# Fitting a minibinder to a phosphoesterase

The surface we will be looking at belongs to a phosphoesterase from Peptostreptococcaceae. The patch covered by the binder is made mostly of loops, with a stretch of helix alongside, and it mixes aromatic and aliphatic side chains with charged groups and exposed backbone.

Here is the target sequence: MKIGFVSDTHGDEESLERAVSFMKDYDAIIHTGDVLSYGYNSPCFLTEYIKTLSNIYFVRGNGDYFDGMTLMNKSIDDFEKIFTFGNLKIFATHGFVHSIEHYKQKASDAKCQILVYGHTHVKKMEKVGDLILLNPGSTSRPRDFIKSFAYLEDDILKLYDLETFEILDQMKVFY

The 75-residue minibinder began as this: QSLFPPEKDFTEEEKEVSRNLTEVLVENFSGVPDPELAEKGIKRFLQDPSKSDADINAAVLENAFENALEILRNQ

The two are predicted to dock like this:
Amino acid sequence: MKIGFVSDTHGDEESLERAVSFMKDYDAIIHTGDVLSYGYNSPCFLTEYIKTLSNIYFVRGNGDYFDGMTLMNKSIDDFEKIFTFGNLKIFATHGFVHSIEHYKQKASDAKCQILVYGHTHVKKMEKVGDLILLNPGSTSRPRDFIKSFAYLEDDILKLYDLETFEILDQMKVFY
Amino acid sequence: QSLFPPEKDFTEEEKEVSRNLTEVLVENFSGVPDPELAEKGIKRFLQDPSKSDADINAAVLENAFENALEILRNQ
Repeated sequence: MKIGFVSDTHGDEESLERAVSFMKDYDAIIHTGDVLSYGYNSPCFLTEYIKTLSNIYFVRGNGDYFDGMTLMNKSIDDFEKIFTFGNLKIFATHGFVHSIEHYKQKASDAKCQILVYGHTHVKKMEKVGDLILLNPGSTSRPRDFIKSFAYLEDDILKLYDLETFEILDQMKVFY
Repeated sequence: QSLFPPEKDFTEEEKEVSRNLTEVLVENFSGVPDPELAEKGIKRFLQDPSKSDADINAAVLENAFENALEILRNQ
């Protein structure tokens, strides 16, 4: 199972395309929100690019306007969602509404292996009990200086530097 | 007069959610040059069909909407 994780693209088609092109054989990509630029809901290179993608799924970030998501012809109505791929359960949220402790509790109660979020523009991969906390970071506007994304290939979850494709961190996912 | 309970009656979690939503709404729409477009965008944001799935009650949403609009109108 090959699952990509990207977040906080903020209208940058080139950075998203770079990450997606690296993940050539992906089964799914989960985008954890803040896809488009603030306040501008018109066709652009990013909306046209996203229309061409299959098996990309979204949760809504604080900067995602309902009209802008309609332009991409994709569903992005959910503030949080559980994705199930066989035995793998992933709790996805942008994380701007409730505390991280709220989301940790929900993901644990649902028996998820991964809680993936965004919003902070800071990459993170940490195991807390049986739950992996993942922030793929921002593809375009990192606050930790490195554009990043994450990619799960079978049972190894890796954080990648988007510009160099260097592996920044990795861990095994048990599912 | 609002049909929803006042903010002082919110739980601590509801107050945190209201503050978080107010902050992101102001941030999202402070750069929009047309105040009518900003208000329209905020209204569409708060009328999200998935809002019940995020454990946010209507009073908290309306409180955040009113707070954000007041802040934006005074800028």

Every structure and every change in binding described here was computed, and none was measured. Each mutant was compared with the current lead, meaning the best design up to that point. At first this was the starting design, which could not be placed reliably on the target.

## E13R

E13R, in the binder's first helix, lowered predicted affinity. It reversed a charge, but neither version had a dependable position on the target, so no contact could explain the loss.

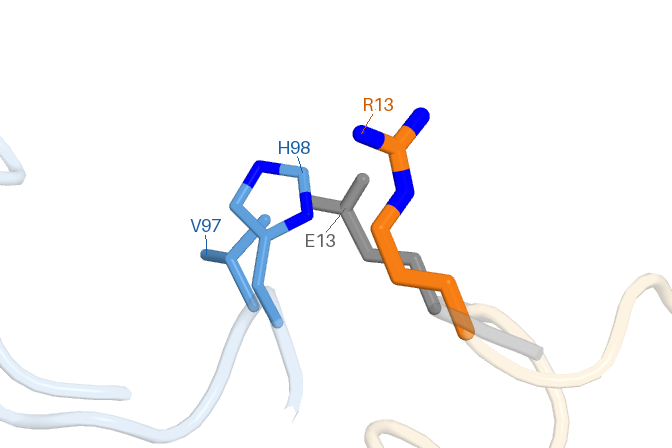
E13R with target Val97 and His98, the old binder laid onto the new pose, with the old side chain gray, the new one orange and target residues blue. Here and below, any dashes link polar atoms that lie close in one sampled model; the text counts only contacts that most of the models share.

## R44Y

With R44Y, in the second helix, computed binding stayed about level. Trading a positive charge for an aromatic ring left the binder's placement uncertain, and the mutation was not kept.

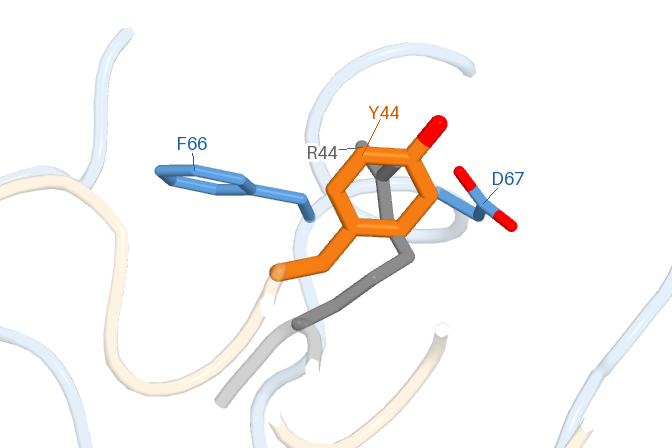
R44Y with target Phe66 and Asp67.

## F45T

The F45T mutant scored below the current lead. Threonine is much smaller than phenylalanine and less suited to a helix. Either could have mattered here in the second helix, though the complex was too uncertain to tell.

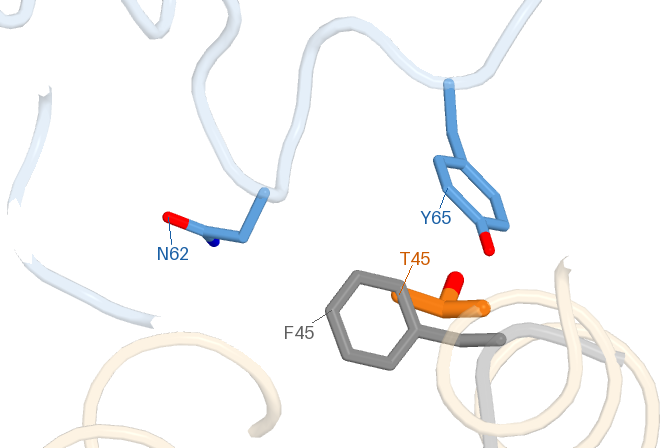
F45T with target Asn62 and Tyr65, the old binder overlaid on the new pose.

## N28M

N28M weakened the modelled interaction. A polar amide in the first helix became a longer, hydrophobic side chain, but there were no trustworthy contacts to show why that hurt.

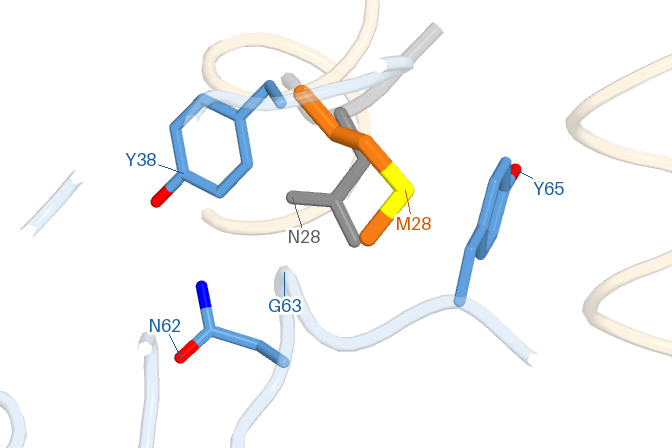
N28M with target Tyr38, Asn62, Gly63 and Tyr65.

## N28D and A54Q

When N28D and A54Q came together, computed binding went down. One put a negative charge in the first helix, and the other enlarged a loop residue. The placement remained unresolved, and neither could be blamed alone.

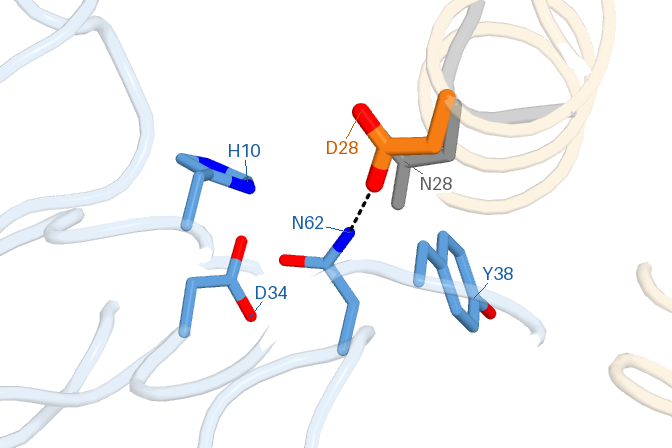
N28D with target His10, Asp34, Tyr38 and Asn62, the old binder overlaid on the new pose.

## E13R and F29I

Combining E13R with F29I decreased predicted affinity. Both lay in the first helix, and again no reliable complex emerged. Since E13R had already lost by itself, this said little about replacing the ring of binder Phe29.

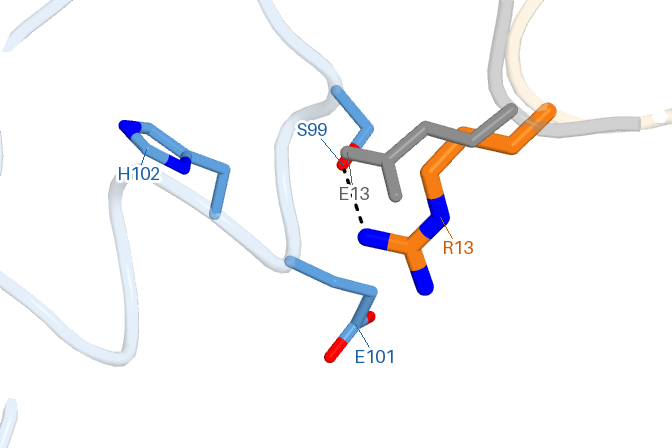
E13R with target Ser99, Glu101 and His102, the old binder overlaid on the new pose.

## R44E

R44E scored about even with the current lead and was set aside. A full charge reversal at this second-helix position left the binding mode as unclear as before.

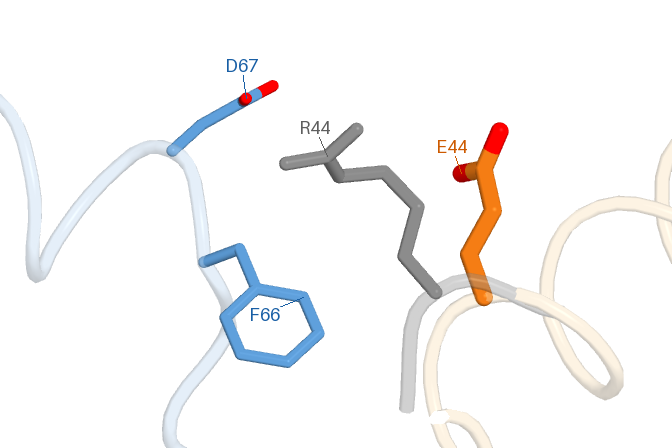
R44E with target Phe66 and Asp67.

## N20F

After N20F, the modelled interaction got weaker. A bulky ring replaced a small hydrogen-bonding group in the first helix, with no dependable contacts to interpret. The starting design remained the current lead.

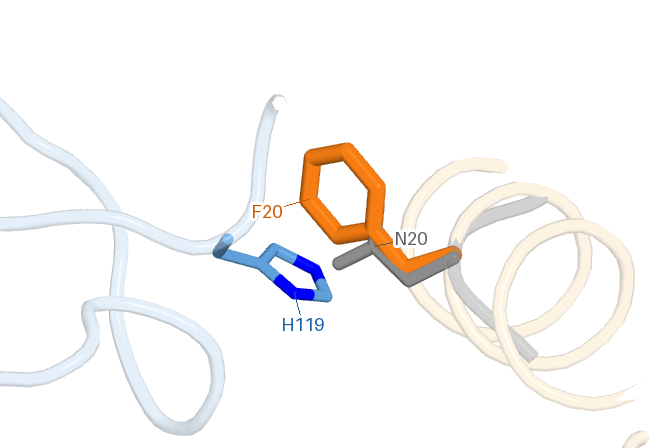
N20F with target His119, the old binder overlaid on the new pose.

## P49L

P49L increased predicted affinity greatly, and this mutant became the current lead. The binder now took up a well-defined position, with its Leu49, in the second helix, resting against target Phe79 and Val97.

There were two plausible reasons. Proline lacks the backbone amide hydrogen that helices use for hydrogen bonding, so removing it may have steadied the helix. Leucine also offered a larger hydrophobic side chain to a hydrophobic patch. This mutation could not separate the two effects.

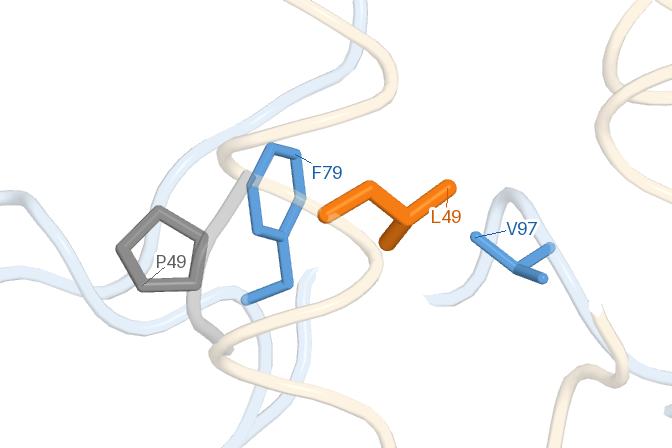
P49L with target Phe79 and Val97, the old binder overlaid on the new pose.

## E13H and V17D

E13H together with V17D sent computed binding sharply down. In the current lead's first helix, Glu13 hydrogen-bonded to target His102, and binder Val17 lay against target Val97 and His98. The mutant could no longer be placed reliably. Forcing a charged aspartate against a hydrophobic valine was a likely cause, although losing the glutamate may have contributed.

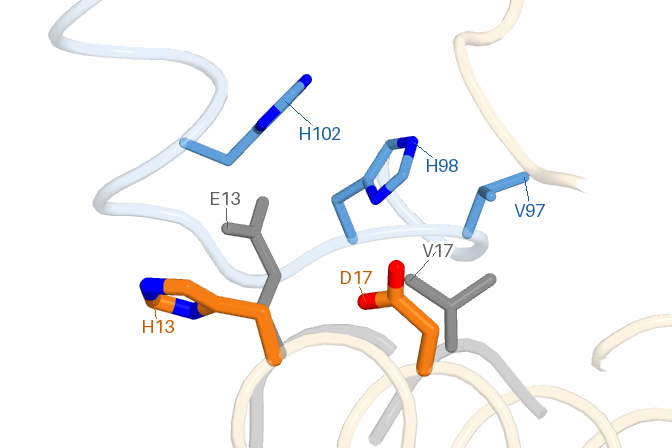
V17D and E13H with target Val97, His98 and His102.

## I56V

I56V left predicted affinity essentially unchanged. Binder Ile56, in a loop, leaned on target Val97, whereas the shorter valine only grazed Val97 and His98. Elsewhere, the first helix gained contacts, including binder Leu21 with target Phe96, while binder Leu49, Ser52 and Asp53 lost some. These shifts may have cancelled out, and isoleucine stayed.

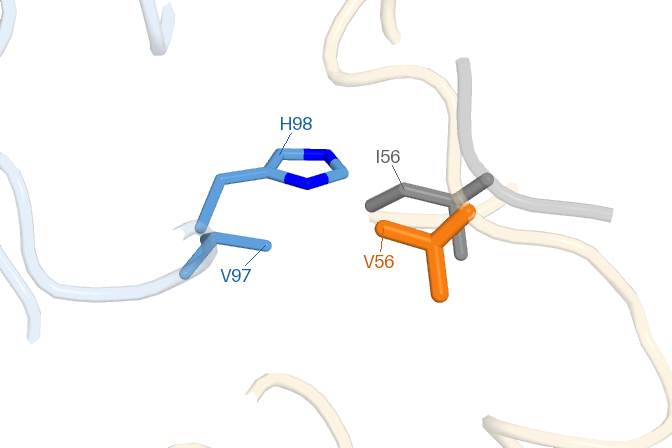
I56V with target Val97 and His98.

## F45R

The F45R mutant scored far below the current lead. Binder Phe45 had nestled against target Phe79 and Phe96. Arginine instead lay along target Tyr65 and hydrogen-bonded to the backbone of target Asn62. Binder Leu49 also lost touch with target Val97, and binder Asp53 came near the like charge of target Asp78. New polar contacts apparently could not replace an aromatic ring among aromatic partners, a reading that also fitted F45T.

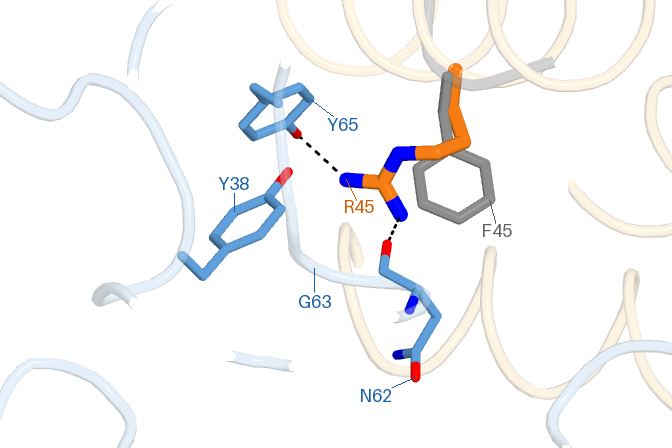
F45R with target Tyr38, Asn62, Gly63 and Tyr65, the old binder overlaid on the new pose.

## R44G

With R44G, the modelled interaction held about steady, and the current lead stood. Binder Arg44 had only brushed target Phe66, and glycine made no lasting contact. Along with the tyrosine and glutamate results, this suggested that the side chain contributed little.

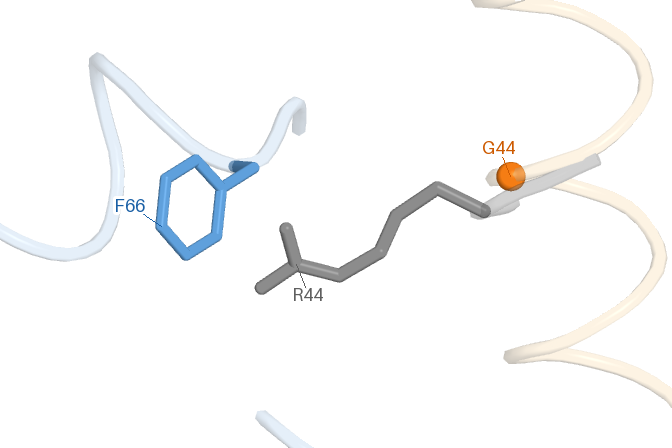
R44G with target Phe66.

## D48E

D48E made no appreciable difference to computed binding. From the second helix, both aspartate and glutamate formed a salt bridge with target Arg60, so the pairing seemed to tolerate the extra length. Aspartate was retained.

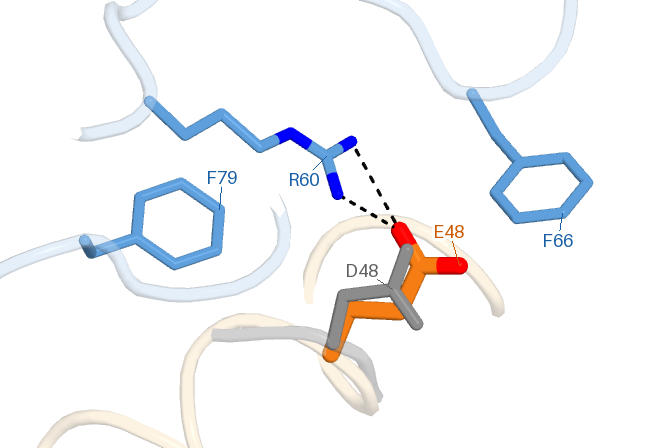
D48E with target Arg60, Phe66 and Phe79.

## N28D and S52Q

With N28D and S52Q, the modelled interaction got stronger, and both were carried forward. Binder Asn28 had hydrogen-bonded to the backbone of target Asn62. The aspartate also bonded to Asn62, but additionally lay against target Tyr38 and Tyr65 and used its own backbone to bond to Tyr65. In the second helix, binder Gln52 kept the serine's packing and backbone hydrogen bond with target Phe79, and reached the backbone of target Asp77 too. Binder Leu21 meanwhile settled against target Phe96.

The wider hydrogen-bond network probably helped, but neither mutation could take the credit alone. Recall that N28D had been part of a losing pair, with a different partner and before P49L.

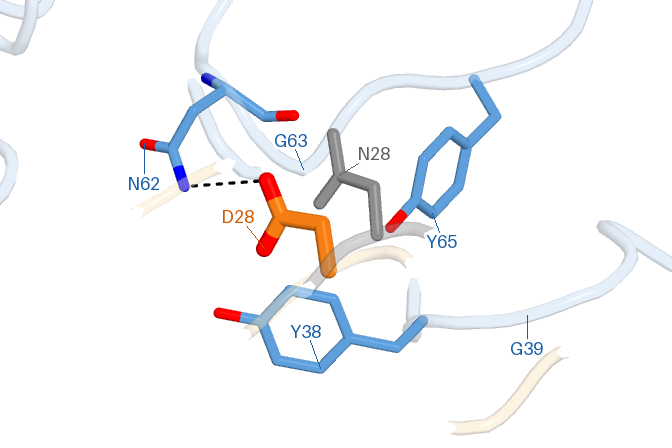
N28D with target Tyr38, Gly39, Asn62, Gly63 and Tyr65.

## L37E

L37E raised predicted affinity and was kept. Binder Leu37, in the second helix, had made no consistent contact with the target. Glutamate lay against target Tyr40 and hydrogen-bonded to target Asn41, although binder Asp28 lost its contact with target Tyr38. Glutamate probably suited this spot because it offered a short hydrocarbon stem to the ring and a polar tip to the asparagine.

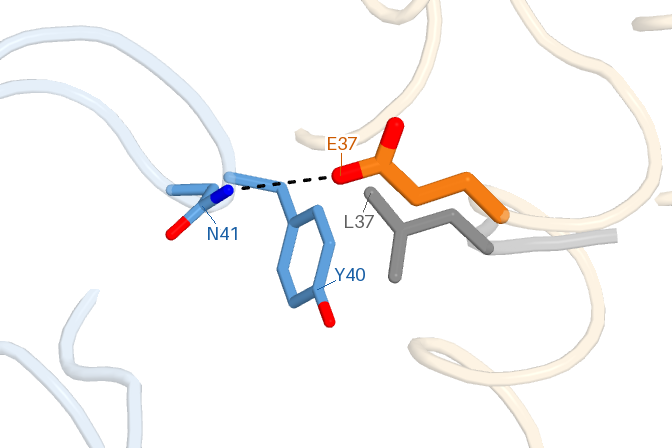
L37E with target Tyr40 and Asn41.

## N28D, L37E, P49L and S52Q together

The best design carried these four mutations. It scored far above the starting design, and its interface was predicted with confidence.

Its sequence was: QSLFPPEKDFTEEEKEVSRNLTEVLVEDFSGVPDPEEAEKGIKRFLQDLSKQDADINAAVLENAFENALEILRNQ

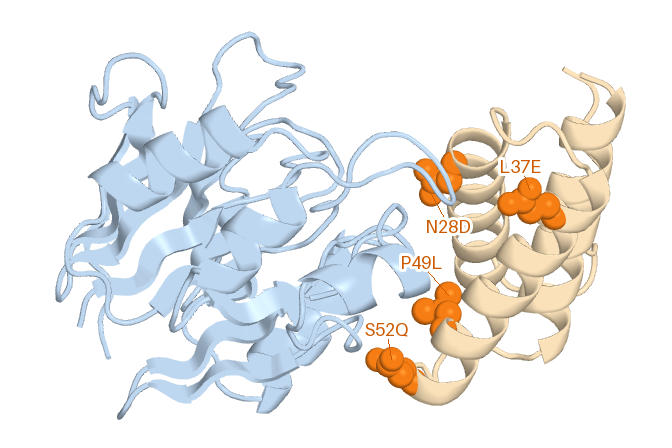
The whole final complex, with the target pale blue, the binder pale orange and the side chains changed by N28D, L37E, P49L and S52Q as orange spheres.

So what did this target want from a binder? Above all, the predictions favored hydrophobic cover for target Phe79, Phe96 and Val97. That meant an aromatic ring at binder position 45 and a helix-friendly leucine at 49, supported by binder Val17, Leu21, Val24 and Ile56.

Around that core, they favored polar side chains within reach of a partner. Binder Glu37 met target Tyr40 and Asn41. Binder Asp28 and Gln52, which gained as a pair, reached target Asn62 and Tyr65 on one hand and the backbone of target Asp77 and Phe79 on the other. Either acidic residue at binder position 48 paired with target Arg60, and binder Asn20 bonded to the backbone of target Val97. Binder position 44 tolerated everything tried.

In the binder, the predictions argued against proline at 49 and arginine or threonine at 45, and against histidine at 13 combined with aspartate at 17. Arginine at 13, phenylalanine at 20 and methionine at 28 were also disfavored, though these were tried only while the complex was uncertain. Overall, predicted binding was best with the hydrophobic center intact and the charges and hydrogen bonds arranged around it.